Scientist: The target is a putative pterin-4-alpha-carbinolamine dehydratase from Pseudomonadota: MPILLDDNALKVLKSEQTSWSFETDGRGMNIELKFDGFPSAIGFIMQVAIIADKMNHHPEWSNVYSTVKIRLTTHDAGGITDLDEALAKKIDKIALQLGAISI

The starting antibody Fv, numbered sequentially along each chain, is: VH: QVQLVESGPEMRKPGESLKISCKTSGYSSTNNRVAWVRQLPGKGLQWMGIIFFSDSDARYHPSVQGHVTMSTDSSLTTAYLQWSSLKASDTGIYYCARPHISLPPDDEFDSWGQGTLVTVSS VL: DIQLTQSPDSLAVSLGERATINCKSSQSLLYAPIDASRLAWYQHKSGQPPKLLFFWASTRASGVSDRFSGSGSGTDFTLTIDNLQAEDVALYYCQHYRSIPYNFGQGTKLEIK

Folding the sequences together gives this model.
């Protein structure tokens, strides 16, 4: 069962996931990633999709050319859970490997 | 091997326009980005911004936003830095650099142009 | 925006001695997924482009002498030059790459005493 992060856990997550912006109501976290081109952006999306499928936890996202926007939340919990935290860390790693910068 | 060759030194008067260039070679245009870094007299290095060749998407440091324009040529091998109206305070050395495109550890800014001296005086 | 403050602004050190340059970030540069901080050090000599010394705070760039070392994490970082040589006279900069703008520190001028 996903575990909603309390205030202390969110503070730690914010200090660790510094490329992400956190919604003021605490319900979600967002990142905008810029890649060198469309193939890299699609490669990133496909790698994240494999992980999301295995976790049964999926991002809200959009892609326009070399830009990918991502929002993480757990709807059933009404906020950011340990699943969002886990997926964010894997997203960060893949983005780094593919040379993305956060906007 | 990635190489960046900048255009030669420029002398201008305040209010004049200028476009300097950074010719890139040794990589694919679809994996290409260039950062601009300047050093003004008596000042340190200043990151000015970055441009992505694939879509000419430029992101600027707030201190130069609206004062300079970054662009690329149609062949996506040359980056430009352009002023429509130079100020005396623009006098300085302008570097282009290629940041690391996969993992930043060992290539971040290690490919630099030789620098373009821009002198703006009455 | 993230600001970097170096100290000291200038430094004079005798040949063969140790030079220490500090860099402090207004926000944490830690990148937790790899437990490394998004900070680089550069050496800049007049008439040359900047030269990368360290990235991820402590990872030595190719061709950089063992006399140089980078350390620190999060917000506090140090560049150390042991056994100072005449060729080490330069300006030294830290730069972060956490988020744009990728600001440099104000620089530290290193001279021989």
């Amino acid at each position: 069962m996903p575990i909603l992060l309390d205030d202390n856990a969110l503070k730690v997550l914010k200090s660790e996931q510094t490329s992400w912006s956190f919604e003021t109501d605490g319900r979600g976290m967002n990142i905008e990633l810029k890649f060198d081109g469309f193939p890299s952006a699609i490669g990133f999306i496909m790698q994240v999709a494999i992980i999301a499928d295995k976790m049964n936890h999926h991002p809200e996202w959009s892609n326009v050319y070399s830009t990918v926007k991502i929002r993480l939340t757990t709807h059933d919990a009404g906020g950011i859970t340990d699943l969002d935290e886990a997926l964010a860390k894997k997203i960060d790693k893949i983005a780094l490997q593919l040379g993305a910068i956060s906007i | 091997q990635v190489q960046l060759v900048e255009s030669g030194p420029e002398m201008r008067k305040p209010g004049e326009s200028l476009k300097i260039s950074c010719k890139t070679s040794g990589y694919s245009s679809t994996n290409n980005r260039v950062a601009w870094v300047r050093q003004l007299p008596g000042k340190g290095l200043q990151w000015m911004g970055i441009i992505f060749f694939s879509d000419s998407d430029a992101r600027y440091h707030p201190s130069v936003q609206g004062h300079v324009t970054m662009s690329t040529d149609s062949s996506l091998t040359t980056a430009y830095l352009q002023w429509s109206s130079l100020k005396a305070s623009d006098t300085g050395i302008y570097y282009c650099a290629r940041p690391h495109i996969s993992l930043p550890p060992d290539d971040e800014f290690d490919s630099w142009g030789q620098g373009t001296l821009v002198t703006v005086s009455s | 925006d993230i600001q970097l403050t170096q100290s000291p602004d200038s430094l004079a050190v005798s040949l063969g001695e140790r030079a220490t340059i500090n860099c402090k970030s207004s926000q944490s540069l830690l990148y937790a997924p790899i437990d490394a901080s998004r900070l680089a050090w550069y050496q800049h000599k007049s008439g040359q482009p900047p030269k990368l010394l360290f990235f991820w705070a402590s990872t030595r760039a190719s061709g950089v002498s063992d006399r140089f070392s980078g350390s620190g994490s999060g917000t506090d970082f140090t560049l150390t030059i042991d056994n100072l040589q005449a060729e080490d006279v330069a300006l030294y900069y830290c730069q972060h790459y956490r988020s744009i703008p990728y600001n440099f520190g104000q620089g530290t001028k290193l001279e021989i005493k």

All structures and binding effects here are computed predictions, not measurements.

What happens with heavy-chain P to R at position 104, plus light-chain A to H at position 32?

Colleague: The proline has no stable target contact, and the alanine rests against target E16. Predicted binding is improved, so this variant becomes the parent sequence. R104 hydrogen-bonds to the backbone of target Q97, while H32 still meets E16. The antibody shifts: heavy-chain R33 loses its salt bridge to target D36, and heavy-chain R59 gains one to target E32. Arginine's reach may help, but neither swap is tested alone.

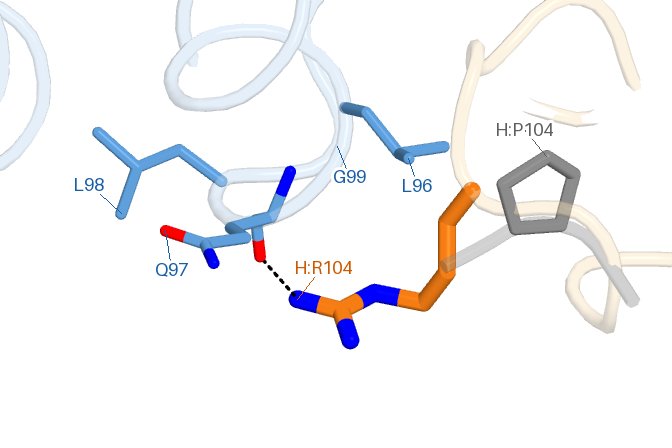
Heavy-chain P to R at position 104 near target Q97, with the old side chain gray, the new one orange and target residues blue. Throughout, dashed lines are the polar contacts of just the one model drawn; some don't hold up in repeat predictions, and the text doesn't count them.

Scientist: What about heavy-chain D to N at position 57?

Colleague: D57 lies against target K34 and forms a salt bridge with it. Predicted binding is greatly reduced, and no reliable bound arrangement emerges. Asparagine is similar in size but neutral, so the charge probably matters.

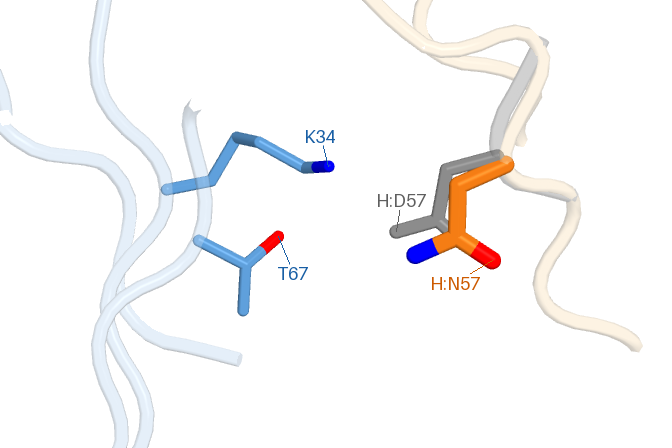
Heavy-chain D to N at position 57, overlaid on the parent pose beside target K34 and T67.

Scientist: And light-chain Y to E at position 102?

Colleague: The tyrosine hydrogen-bonds to the backbone of target S102. This swap is predicted to diminish binding sharply, leaving the antibody's placement uncertain. Glutamate lacks both the ring and the hydrogen-bond donor, and either loss could contribute.

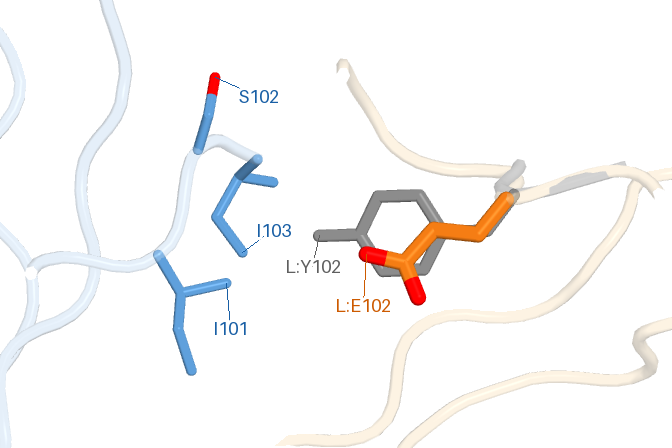
Light-chain Y to E at position 102, overlaid on the parent pose near target I101, S102 and I103.

Scientist: Suppose the heavy chain takes L to H at position 103 and P to T at position 105.

Colleague: L103 nestles against target A100, their backbones hydrogen-bonded, while P105 grazes target L96. Predicted binding is reduced. Neither new residue holds a contact, and the antibody shifts, losing the salt bridge to target E32. More polar side chains may suit this hydrophobic patch poorly, or the loop may need proline's stiffness.

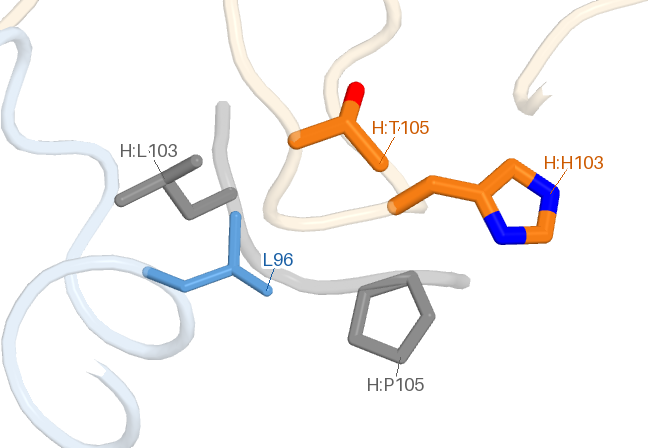
Heavy-chain L to H at position 103 and P to T at position 105 near target L96, with the parent overlaid on the new pose.

Scientist: How does heavy-chain R to M at position 59 fare?

Colleague: R59 forms a salt bridge with target E32, though it also sits near the positive target K34. Predicted binding is strongly reduced. Methionine touches target Q97 instead, and contacts from both chains to target I103 disappear. The salt bridge likely helps align the antibody, outweighing any repulsion.

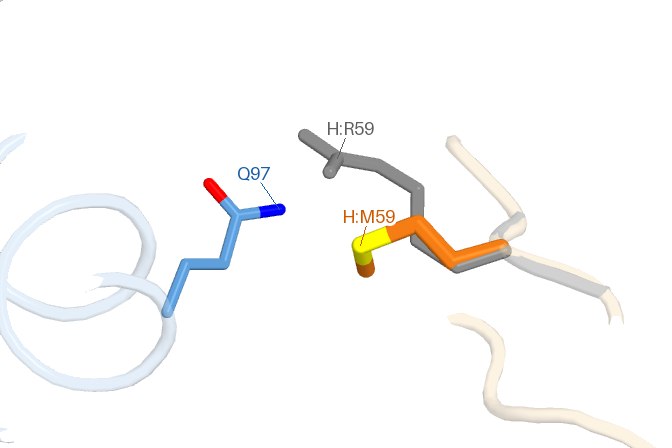
Heavy-chain R to M at position 59 near target Q97, with the parent overlaid on the new pose.

Scientist: What of heavy-chain S to Q at position 54, with I to Q at position 101 of the same chain?

Colleague: The serine brushes target D36 and S66, and the isoleucine sits against target I101. The pair is predicted to diminish binding. Q54 hydrogen-bonds to target S66, but Q101 hardly reaches target I101, and its loop loses hydrogen bonds to target G99 and Q97. Lost hydrophobic contact may outweigh the new bond, though the two effects cannot be separated.

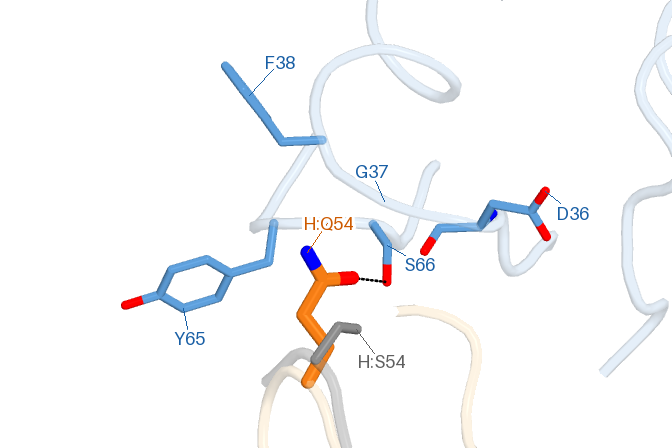
Heavy-chain S to Q at position 54, with target D36, Y65 and S66.

Scientist: What does light-chain Y to V at position 31 do?

Colleague: Y31 leans on target L96 and hydrogen-bonds to the backbone of target D92. Predicted binding is greatly reduced. Valine makes no lasting contact, and hydrogen bonds elsewhere to target T18 and Q97 are lost. It is probably too short to reach the helix that the ring covers.

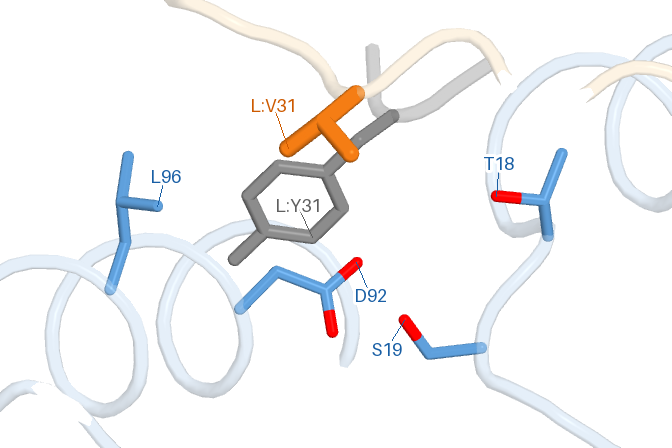
Light-chain Y to V at position 31, with target T18, S19, D92 and L96.

Scientist: Consider two heavy-chain swaps, F to Y at position 52 and L to I at position 103.

Colleague: F52 fits against target K34, I101 and I103, and L103 meets target A100. Together the swaps are predicted to diminish binding severely, with no dependable pose. An added hydroxyl might disturb the ring's fit, or isoleucine's branching might strain its loop, but there are no contacts to settle it.

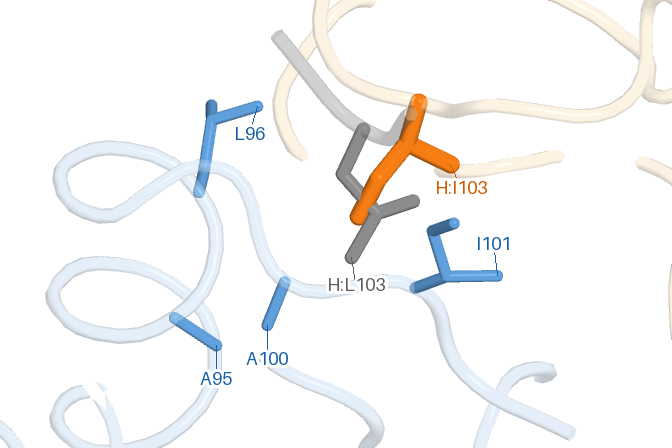
Heavy-chain L to I at position 103, with target A95, L96, A100 and I101.

Scientist: How about light-chain Y to P at position 102?

Colleague: This replaces the tyrosine bonded to the backbone of target S102, and predicted binding is sharply reduced. Proline finds no stable partner. The heavy chain gains contacts with target D36 and L96 but loses others with Q97, G99 and I103. Tyrosine's reach seems to help seat both chains.

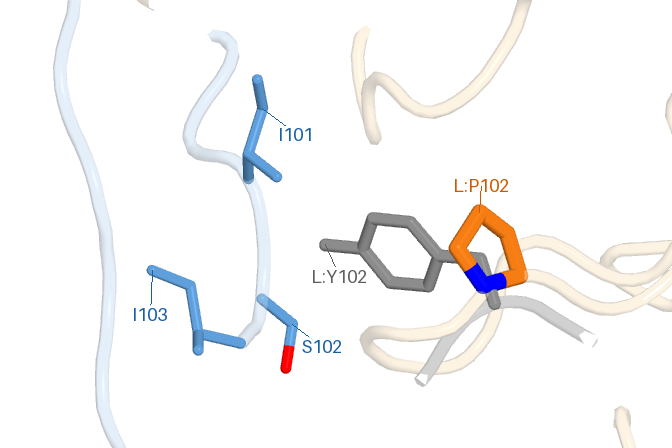
Light-chain Y to P at position 102, with target I101, S102 and I103.

Scientist: And heavy-chain D to G at position 55, combined with light-chain P to Y at position 33?

Colleague: D55 forms a salt bridge with target K34, touches Y65 and hydrogen-bonds to S66. P33 only skims target D92 and L96. Predicted binding is greatly reduced, and the complex cannot be modelled with confidence. Stripping away aspartate's contacts is a plausible cause, though the bulky tyrosine could also interfere.

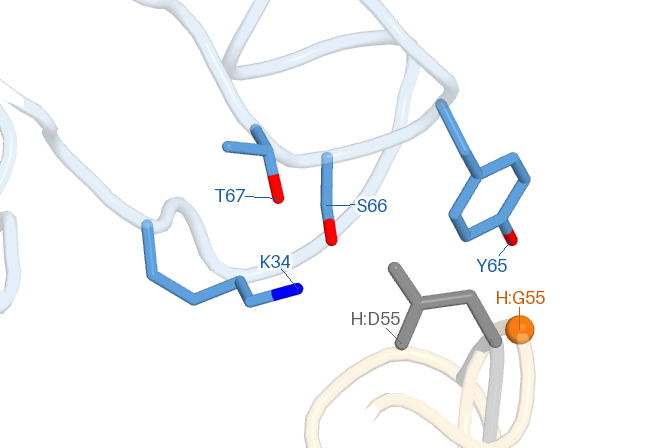
Heavy-chain D to G at position 55, overlaid on the parent pose near target K34, Y65 and S66.

Scientist: What if the only swap is heavy-chain D to N at position 55?

Colleague: The same contacts with target K34, Y65 and S66 are involved. Predicted binding is reduced. The antibody docks differently, with N55 hydrogen-bonding to the backbone of target F22. As at position 57, a negative charge facing K34 appears to anchor this loop.

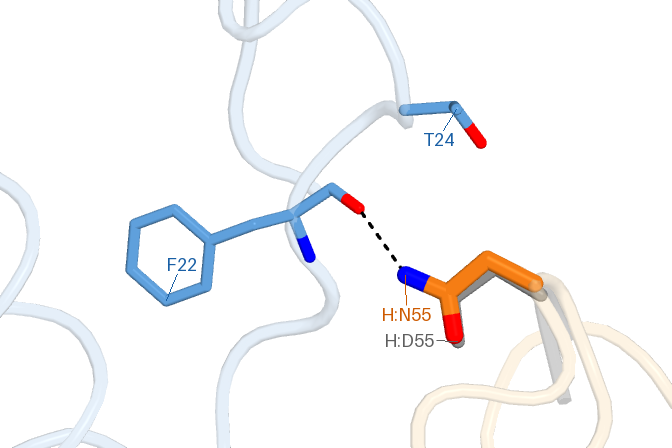
Heavy-chain D to N at position 55 near target F22 and T24, with the parent overlaid on the new pose.

Scientist: What follows from light-chain I to V at position 100?

Colleague: I100 lies alongside target I103, with a hydrogen bond between their backbones. Predicted binding is essentially unchanged, and the parent sequence stays. Valine keeps both interactions, suggesting that isoleucine's extra carbon adds little.

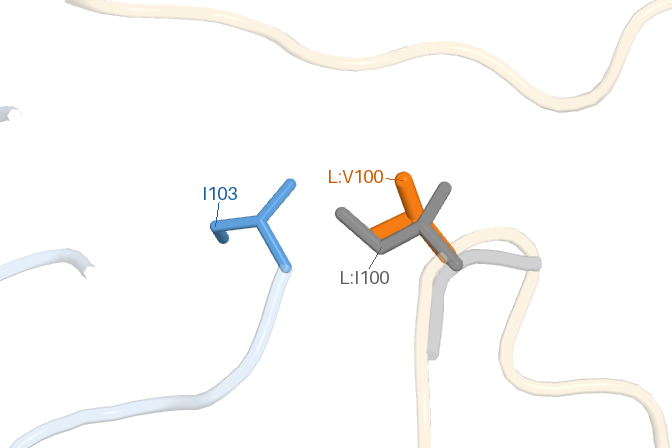
Light-chain I to V at position 100, beside target I103.

Scientist: Take heavy-chain T to M at position 30, together with heavy-chain L to I at position 103.

Colleague: T30 lightly contacts target D36 and G37, while L103 engages target A100. This variant is predicted to diminish binding. M30 stays peripheral, also brushing target Y65. The isoleucine keeps the backbone bond to A100 but rests on target A95 and L96. These contacts do not clearly explain the decline.

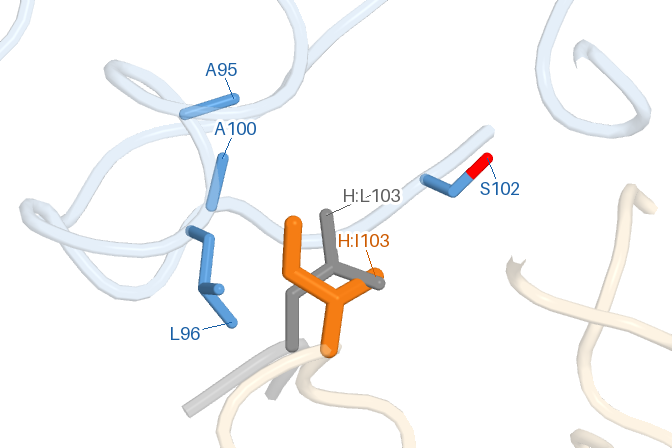
Heavy-chain L to I at position 103, with target A95, L96, A100 and S102.

Scientist: How does heavy-chain F to D at position 52 turn out?

Colleague: The ring spans target K34, I101 and I103. With aspartate, predicted binding is reduced. The antibody adopts another orientation, where D52 meets target K93. A small charged group is probably a poor partner for the two isoleucines.

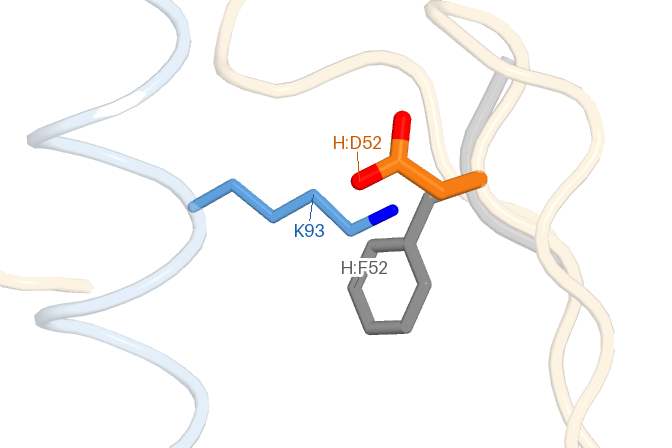
Heavy-chain F to D at position 52 near target K93, with the parent overlaid on the new pose.

Scientist: And light-chain I to L at position 34?

Colleague: I34 touches target L96. The swap leaves predicted binding about unchanged and is not kept. Leucine preserves that contact, and heavy-chain L103 gains one with target A95. Either hydrophobic shape seems adequate.

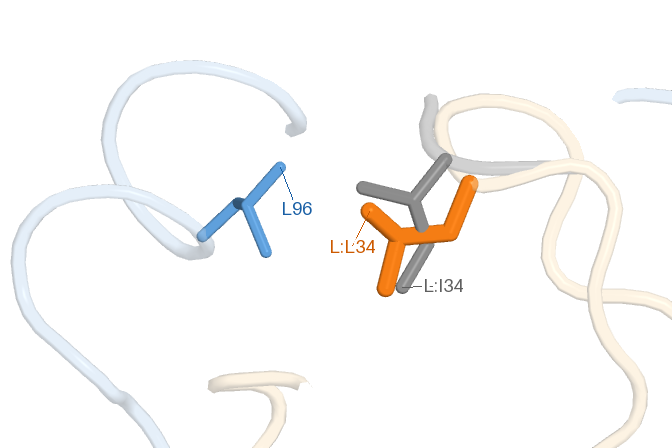
Light-chain I to L at position 34, beside target L96.

Scientist: What about light-chain P to G at position 33, with light-chain Y to F at position 102?

Colleague: P33 grazes target D92 and L96, and Y102 bonds to the backbone of target S102. Predicted binding is reduced. Glycine has no persistent contact, F102 settles against target I101, and the antibody shifts, losing the salt bridge to target E32. The missing hydroxyl, a more flexible loop, or both could be responsible.

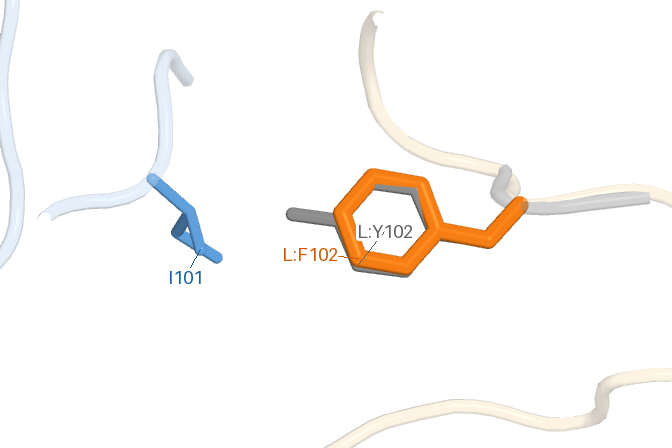
Light-chain Y to F at position 102 near target I101, with the parent overlaid on the new pose.

Scientist: What happens with light-chain L to F at position 30?

Colleague: L30 hydrogen-bonds through its own backbone to target T18. Predicted binding is roughly unchanged, so the parent sequence keeps leucine. Phenylalanine makes the same bond, presumably because the side chain takes no part in it.

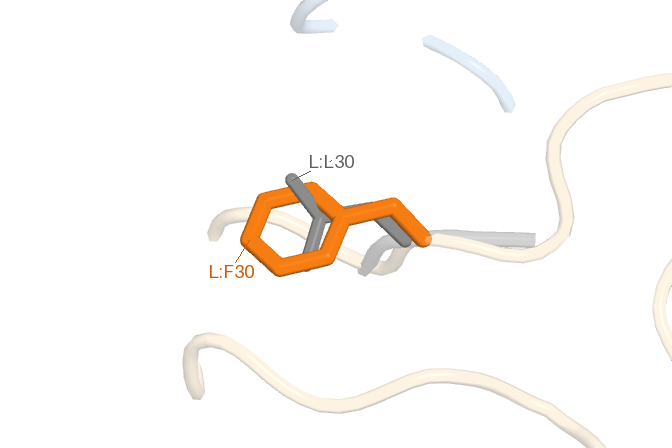
Light-chain L to F at position 30, with no target residue near enough to show.

Scientist: And light-chain Y to F at position 31?

Colleague: Y31 covers target L96 and hydrogen-bonds to the backbone of target D92. The swap is predicted to boost binding and is carried forward. F31 gives up the hydrogen bond and lies against both D92 and L96. Given the valine result, the ring seems to be what counts. The hydroxyl's bond may not repay the cost of removing it from water.

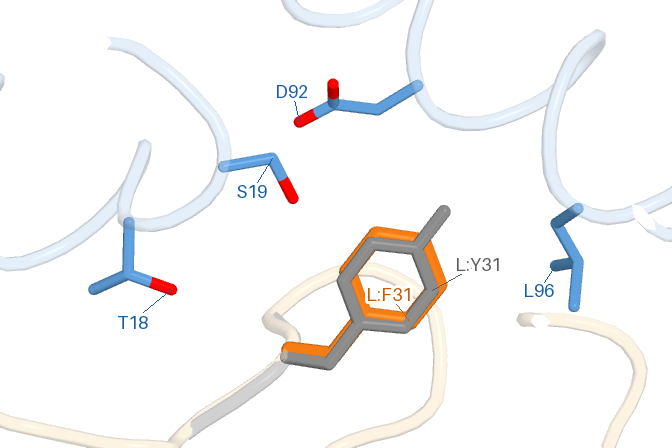
Light-chain Y to F at position 31, with target T18, S19, D92 and L96.

Scientist: Which design is best overall?

Colleague: It combines heavy-chain P to R at position 104 with light-chain A to H at position 32 and Y to F at position 31. Its modelled interface is confident, and predicted binding is greatly improved over the start: VH: QVQLVESGPEMRKPGESLKISCKTSGYSSTNNRVAWVRQLPGKGLQWMGIIFFSDSDARYHPSVQGHVTMSTDSSLTTAYLQWSSLKASDTGIYYCARPHISLRPDDEFDSWGQGTLVTVSS VL: DIQLTQSPDSLAVSLGERATINCKSSQSLLFHPIDASRLAWYQHKSGQPPKLLFFWASTRASGVSDRFSGSGSGTDFTLTIDNLQAEDVALYYCQHYRSIPYNFGQGTKLEIK

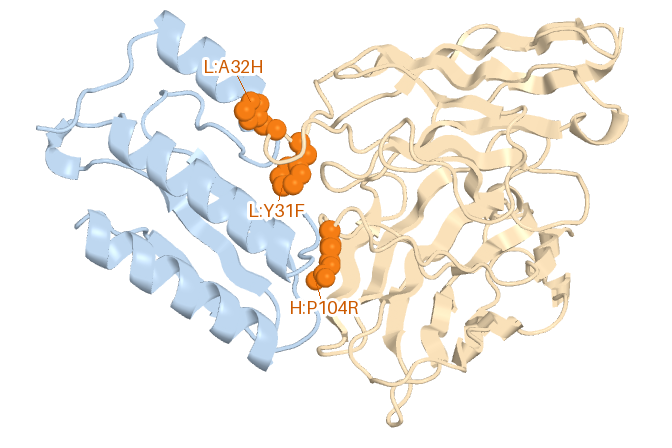
The final complex, with the target pale blue, the antibody pale orange and side chains that differ from the start as orange spheres.

Scientist: So what does this target want from a binder?

Colleague: The predictions favor matched charges along the target strand bearing E32 and K34: heavy-chain R59 for the glutamate, and heavy-chain D55 and D57 for the lysine. Against the target's tail, A100 to I103, they favor hydrophobic heavy-chain F52, I101 and L103, though the evidence for the latter two comes from paired swaps. That tail also suits light-chain Y102, with its hydrogen bond, and either isoleucine or valine at light-chain position 100.

On the target helix around D92 and L96, the favored partners are an aromatic ring at light-chain position 31, preferably phenylalanine, and isoleucine or leucine at light-chain position 34. Heavy-chain R104 and light-chain H32, facing target Q97 and E16, are supported only as a pair.

The predictions argue against neutralizing the salt bridges to target E32 and K34, trading the contacting rings for small or charged residues, and placing polar side chains against the hydrophobic parts of the tail.